# Antibody designs against a DUF2004 protein

The target, a DUF2004 domain-containing protein from Gammaproteobacteria: MDLNKKEKALMAIKASSGTGIGECGVDLFIQHHLEELNDSDWVKAIGFKKPTNNQVLESLVFKSCWDEGLAYDFSLPHEITDYVVSVRFDESGGIEEISMEG

The starting antibody Fv (heavy chain H: and light chain L:, each numbered sequentially; unprefixed residues are the target's): VH: QVQLVQSGAEVKKPGESLKISCKGSGYKSHRLLLGWVRQKPGKGLEWVGIIFIFPLYIRYSPSFQGLVTFSADKSSSTAYLQWSSLQASDTAIYYCARVRANELYMAIYVWGQGTTVTVSS VL: QSVLTQPPSASGTPGQRVTISCSGGSSNIGSYGVNWYQQLPATAPKLLIYNNNKRPSGVSDRFSGSKSGTSASLAISGLQSVDEADYFCAAYDGSTGLLLFGGGTKLTVL

Here is the predicted structure of the unmutated complex.
Amino acid sequence: MDLNKKEKALMAIKASSGTGIGECGVDLFIQHHLEELNDSDWVKAIGFKKPTNNQVLESLVFKSCWDEGLAYDFSLPHEITDYVVSVRFDESGGIEEISMEG
Amino acid sequence: QVQLVQSGAEVKKPGESLKISCKGSGYKSHRLLLGWVRQKPGKGLEWVGIIFIFPLYIRYSPSFQGLVTFSADKSSSTAYLQWSSLQASDTAIYYCARVRANELYMAIYVWGQGTTVTVSS
Amino acid sequence: QSVLTQPPSASGTPGQRVTISCSGGSSNIGSYGVNWYQQLPATAPKLLIYNNNKRPSGVSDRFSGSKSGTSASLAISGLQSVDEADYFCAAYDGSTGLLLFGGGTKLTVL
């Protein structure tokens, strides 16, 4: 696992949030979970009910690196969901895609 | 290797309904960001809109809002483009597209072969 | 509505270098990477350049892209008859949430 890529991936996820392009990735993940998780789930995941969009965004934690170090997955704490926000790098170290994955 | 295979050419009359399909293969996940692009005869490319198959997310270009409907079947990795009432101005080639997006750009990486729709009286 | 601006045509002779321009605004080309698509006659488009200057695998290094401000350029060096096609630029537009295309440039190889 490349710690520089892990940090770059999370920064890119946050930079995409609140933009129209984020509607295809991290904001889709956030909106889905705001609609589907109940108050009890949110307390388990992040310690409080009815989080804001930004609170969910800031709660994302690293889950795994796979595909020979090209893919970095982030999600909610405590395995509340099987969905992830996945960042894929190209071989030159640039970000190729940020997507919601299950 | 990702491939997008579209349904065959259609010849229709104004007022008829139509549903065309785009089936994806060669990818590891049912969760795909797909788009639709229209090309009228002799004209350029027009963005129709985007669909994420599951969870379902749809965004139409304003020019197409109310004119078309997107849908998808997760189990078959198939996206659909539908009209409830075709007009002659809908005559075009319709491409489905595998879209990748990140904080810097949105690009079409794979194009389907296109479905020619002809609407004439 | 919002359309990226390209010249409708371009031409060159074999071996020459040709450029195709694409101009937009701050909410699209000024903020997001430009992509280029090649559409050979009677075929689907294919991705030629993404994120301003990157080539997907299998695309010749005769094709290159660049961006300055709200304008982008596709260059084709060592022009060949097989390069005769329509070329479209595209970019995401953050103000509308749409993918915008240019009107297309028909390249003729003389």

All structures and binding changes here are computer predictions, not laboratory observations.

1. In CDR-H2, H:Y57 hydrogen-bonds to E23 and rests against E23 and L28. With Y to V at position H:57, is predicted binding tightened or loosened? Loosened a great deal, by the look of it. The variant has no reliable modelled placement on the target. Valine is shorter and has no hydroxyl, so it probably cannot stand in for tyrosine. The starting design remains the baseline.

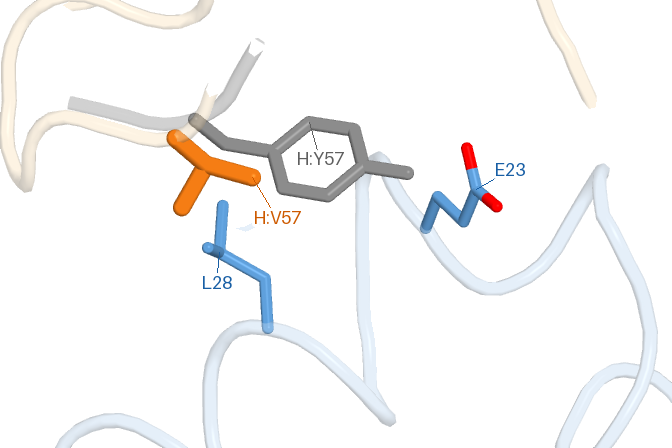
Y to V at position H:57 beside E23 and L28, with the old side chain gray, the new one orange and target residues blue. In every panel, a dashed line is a polar contact in that particular model; the description keeps to bonds found in a majority of the models.

2. The CDR-H3 residue H:Y105 hydrogen-bonds to the backbone of E96. Is predicted binding gained or reduced with Y to F at position H:105? Gained, and this design becomes the baseline. H:F105 lies against E96, while H:N102 stops packing there. H:Y57 now reaches C24, L:Y50 hydrogen-bonds to D90, and L:K54 to S92. The hydroxyl appears dispensable, and removing it may let the binder settle into these other contacts.

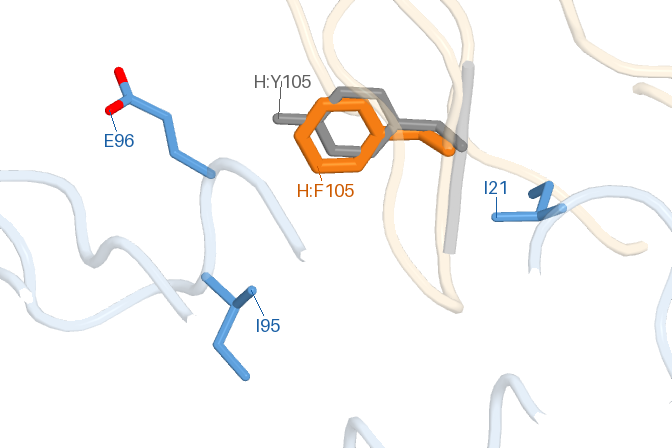
Y to F at position H:105, shown with I21, I95 and E96.

3. In CDR-L3, L:Y92 covers G20 and I21 and hydrogen-bonds to the I21 backbone. Is the variant with Y to L at position L:92 expected to be a poorer binder than the baseline? Yes, a much poorer one, so the swap is dropped. Its position on the target is uncertain. Leucine is hydrophobic but offers neither a flat ring nor a hydrogen-bonding group, and either could matter here.

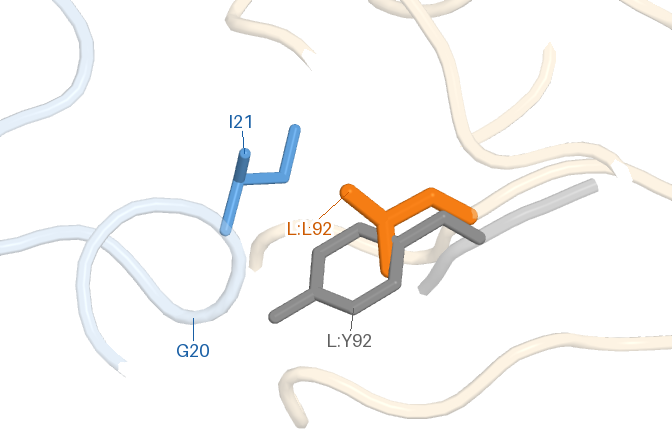
Y to L at position L:92, near G20 and I21.

4. H:Y57 now touches E23, C24 and L28 and keeps its hydrogen bond to E23. After Y to G at position H:57, how well is this binder predicted to bind? Far less well than before, and the baseline stands. Glycine makes no lasting contact. H:F52 trades L28 for C24, H:A101 also meets C24, and L:K54 loses a salt bridge to D90. The new contacts apparently cannot make up for the missing tyrosine.

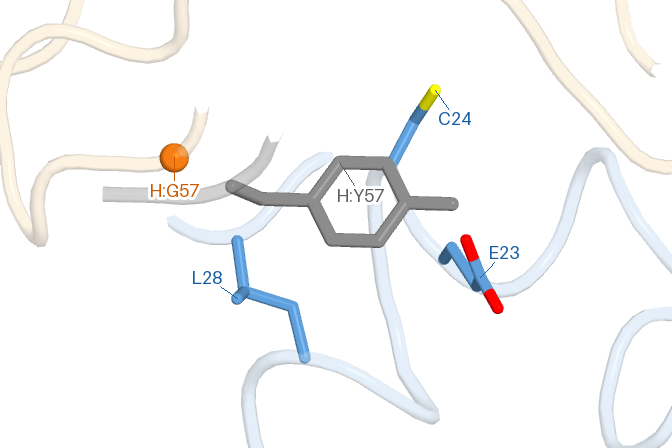
Y to G at position H:57, with E23, C24 and L28.

5. L:Y32, in CDR-L1, leans on I21. Would Y to M at position L:32 hurt how this binder sticks to the target? No, the prediction shows no real effect. Methionine only grazes I21, which suggests that close packing from this position adds little. The baseline keeps tyrosine.

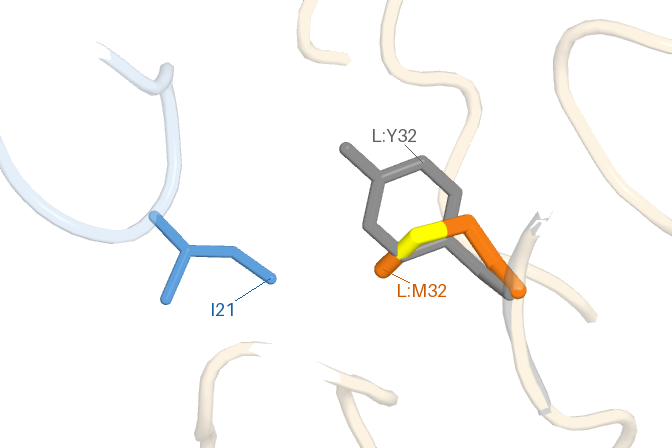
Y to M at position L:32, next to I21.

6. H:R59, in CDR-H2, forms a salt bridge with E23. With R to E at position H:59, is modelled binding tightened or loosened? Sharply loosened, it seems, and the swap is discarded. No dependable bound arrangement emerges. The likely cause is that a favorable charge pair gives way to repulsion between carboxylates.

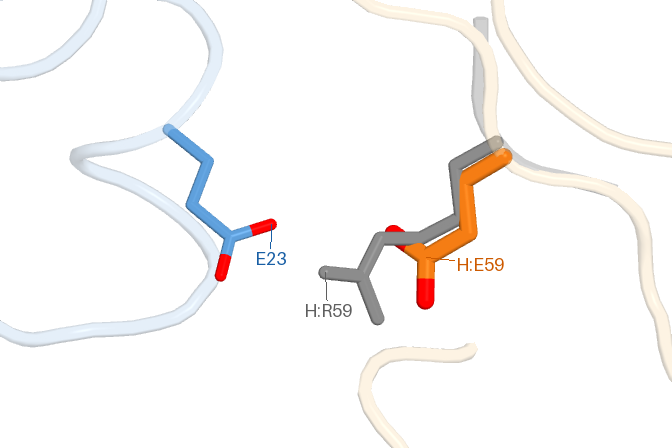
R to E at position H:59 near E23, with the variant laid onto the earlier design's pose.

7. H:Y57 sets its ring against E23, C24 and L28 while hydrogen-bonding to E23. Is computed binding gained or reduced with Y to E at position H:57? Greatly reduced, so tyrosine stays. The model cannot place this variant with confidence. Glutamate would bring a negative charge close to E23, but since valine and glycine also fare badly, losing the tyrosine may be explanation enough.

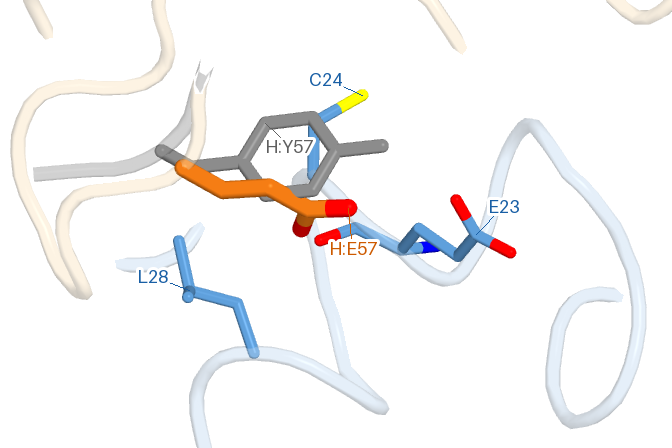
Y to E at position H:57, overlaid on the earlier design's pose with E23, C24 and L28.

8. In CDR-H2, H:F52 sits against the hydrophobic side chains of L28 and M100. Is the variant with F to V at position H:52 predicted to be a poorer binder than the baseline? No, a better one, and it becomes the new baseline. Valine keeps L28 and gives up M100. Elsewhere, H:R100 is no longer close to the positively charged R88. Relief of that repulsion may contribute, though the local contacts alone do not explain the gain.

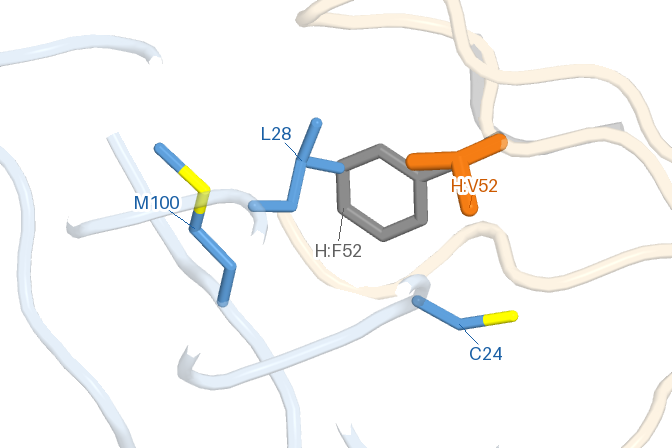
F to V at position H:52, among C24, L28 and M100.

9. H:N102, in CDR-H3, hydrogen-bonds to the backbone of I95 and E96 and nestles against I95, E97 and I98. After N to S at position H:102, how well should this binder bind? Better than before, by prediction, and the swap joins the baseline. Serine only brushes I21, I95 and I98, and H:R100 stops packing against E96. Lost contacts do not account for an improvement, but a smaller residue may fit a cramped spot with less strain.

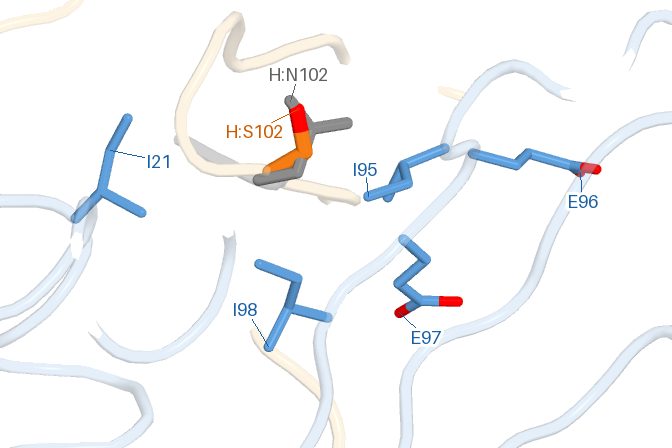
N to S at position H:102, with I21 and the stretch from I95 to I98.

10. H:K28, in CDR-H1, has no consistent contact with the target. Would K to R at position H:28 hurt how the binder sticks? No, it is expected to make little difference. Arginine reaches E101, lying against it and forming a salt bridge. If this pair is exposed to water, it may gain little over the separately hydrated charges. The swap is not kept.

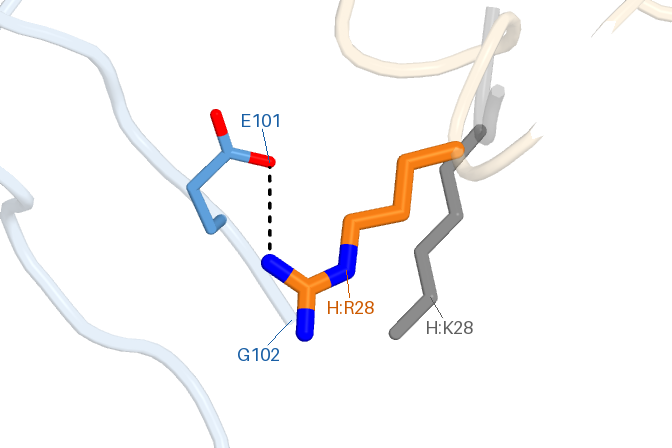
K to R at position H:28, near E101 and G102.

11. The framework residue L:Y50 makes only glancing contact with D90 and E96 in the current baseline. With Y to H at position L:50, is predicted binding tightened or loosened? Seemingly neither. Histidine holds no persistent contact with the target, and the tyrosine probably had little to lose. The baseline is unchanged.

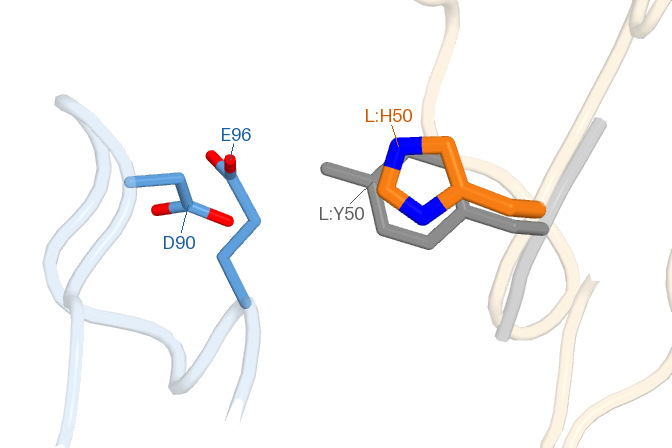
Y to H at position L:50, shown with D90 and E96.

12. H:E103, in CDR-H3, lies along a target helix at A12, A15 and S16. Is modelled binding gained or reduced with E to D at position H:103? Neither; it is about the same. Aspartate touches the same residues and carries the same charge, so the extra length of glutamate seems unnecessary. The baseline retains glutamate.

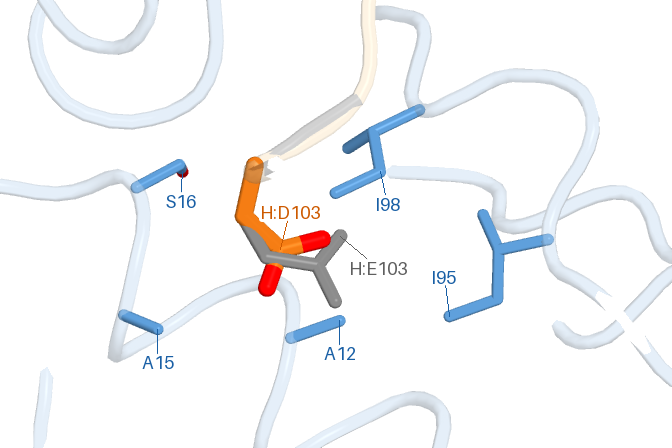
E to D at position H:103, with A12, A15, S16, I95 and I98.

13. In CDR-H2, H:P55 fits against L28, H32 and M100. Is the variant with P to L at position H:55 expected to be a poorer binder than the baseline? Yes, far poorer, and proline stays. Leucine keeps those contacts and adds Y83, and H:A101 meets C24, but H:Y57 no longer packs against E23 or C24. Added bulk, or the loss of proline's backbone constraint, may shift the loop and unseat that tyrosine.

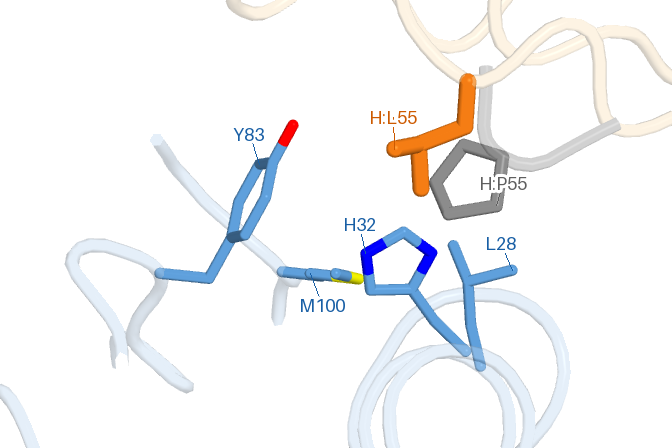
P to L at position H:55, among L28, H32, Y83 and M100.

14. In the current baseline, L:Y92 rests on G20 and I21 and hydrogen-bonds to the backbone of both. After Y to T at position L:92, how well is this binder predicted to bind? Much less well than before, so the swap is set aside. The modelled complex is unreliable. Threonine has a hydroxyl but little reach. Taken with the leucine result, this suggests that neither a short polar group nor aliphatic bulk replaces tyrosine.

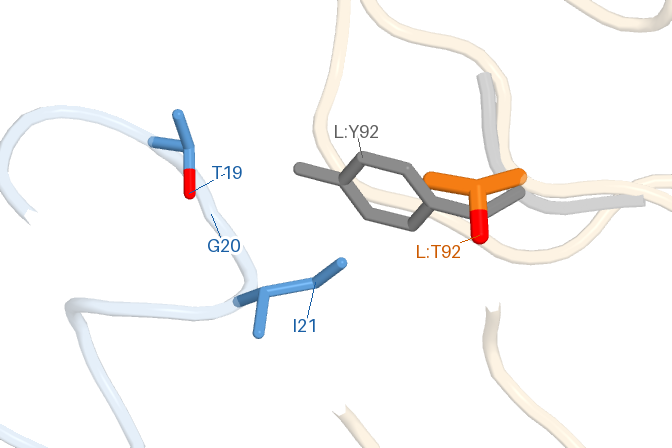
Y to T at position L:92, placed on the earlier design's pose beside T19, G20 and I21.

15. H:R59 pairs its positive charge with E23. Would R to N at position H:59 hurt how this binder sticks to the target? Yes, it is predicted to hurt badly, and arginine is retained. Asparagine scarcely reaches E23, and H:R31 loses contact with G102. Because a neutral replacement is costly as well as an acidic one, the salt bridge itself probably matters.

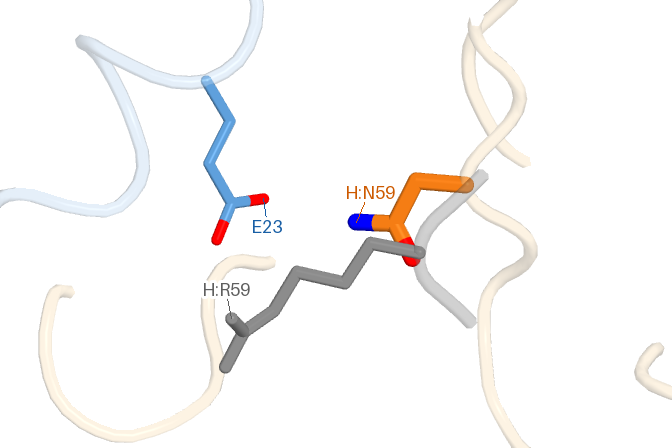
R to N at position H:59, opposite E23.

16. H:S102 lightly touches I21, I95 and I98. With S to I at position H:102, is computed binding tightened or loosened? Greatly loosened, by the look of it, and serine stays. No trustworthy placement is found. The neighboring isoleucines are hydrophobic, but a bulky, branched side chain may not fit between them. Limited room would also explain why serine outdoes asparagine.

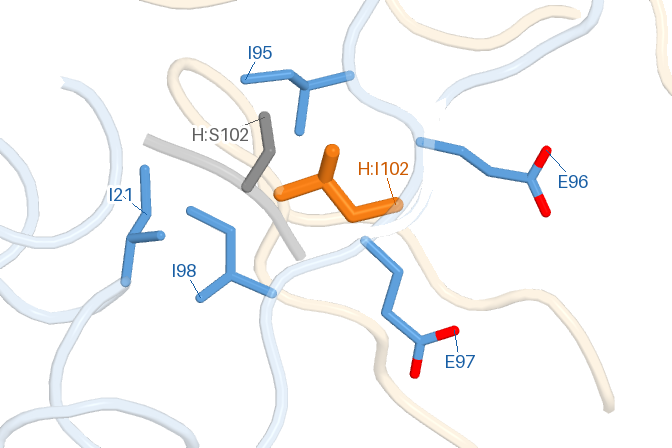
S to I at position H:102, with I21 and the segment from I95 to I98.

17. In CDR-H3, the backbone of H:A101 hydrogen-bonds to the backbone of I98. Is predicted binding gained or reduced with A to I at position H:101? Neither; it is essentially unchanged, and the baseline keeps alanine. Isoleucine preserves the backbone bond and adds packing against I21 and C24, while L:Y92 loses its hydrogen bond to G20. The gain and loss may cancel.

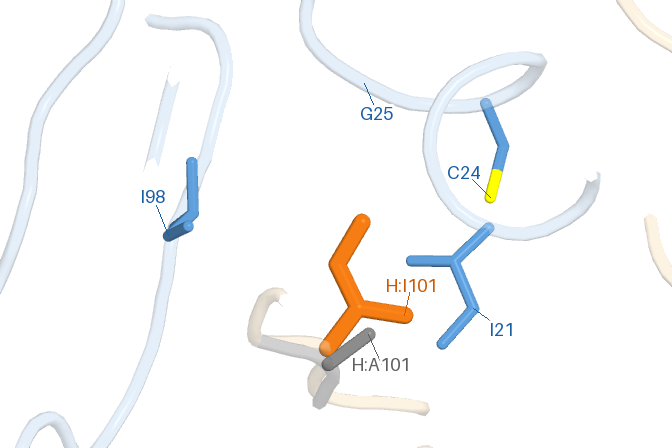
A to I at position H:101, near I21, C24, G25 and I98.

The best design overall is design 9, which combines Y to F at position H:105, F to V at position H:52 and N to S at position H:102. It is predicted to bind far better than the starting design, with a confidently modelled interface.

Its sequence: VH: QVQLVQSGAEVKKPGESLKISCKGSGYKSHRLLLGWVRQKPGKGLEWVGIIVIFPLYIRYSPSFQGLVTFSADKSSSTAYLQWSSLQASDTAIYYCARVRASELFMAIYVWGQGTTVTVSS VL: QSVLTQPPSASGTPGQRVTISCSGGSSNIGSYGVNWYQQLPATAPKLLIYNNNKRPSGVSDRFSGSKSGTSASLAISGLQSVDEADYFCAAYDGSTGLLLFGGGTKLTVL

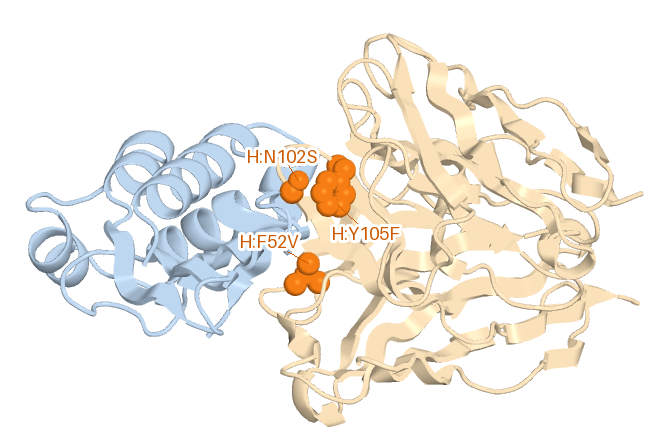
The whole final complex, with the target pale blue, the binder pale orange and the side chains that differ from the start as orange spheres.

The predictions favor a binder that holds firmly to the target region from G20 to L28. That means tyrosine at H:57 for packing and a hydrogen bond to E23, arginine at H:59 for a salt bridge to E23, and tyrosine at L:92 over G20 and I21. Beside them, compact hydrophobic residues suit L28: valine at H:52 and proline at H:55.

Along the strand from E96 to I98, the favored design has a backbone hydrogen bond from H:101, a small serine at H:102 and phenylalanine at H:105. H:R98 and H:R100 form salt bridges to this acidic stretch, and L:K54 pairs with D90, though no swap tests these positions. H:28, H:101, H:103, L:32 and L:50 each tolerate the replacement tried, without a predicted gain.

The predictions argue against replacing the tyrosines at H:57 and L:92, removing or reversing the charge at H:59, and putting bulky aliphatic residues at H:55 or H:102. On this target, a good fit appears to matter more than extra contacts.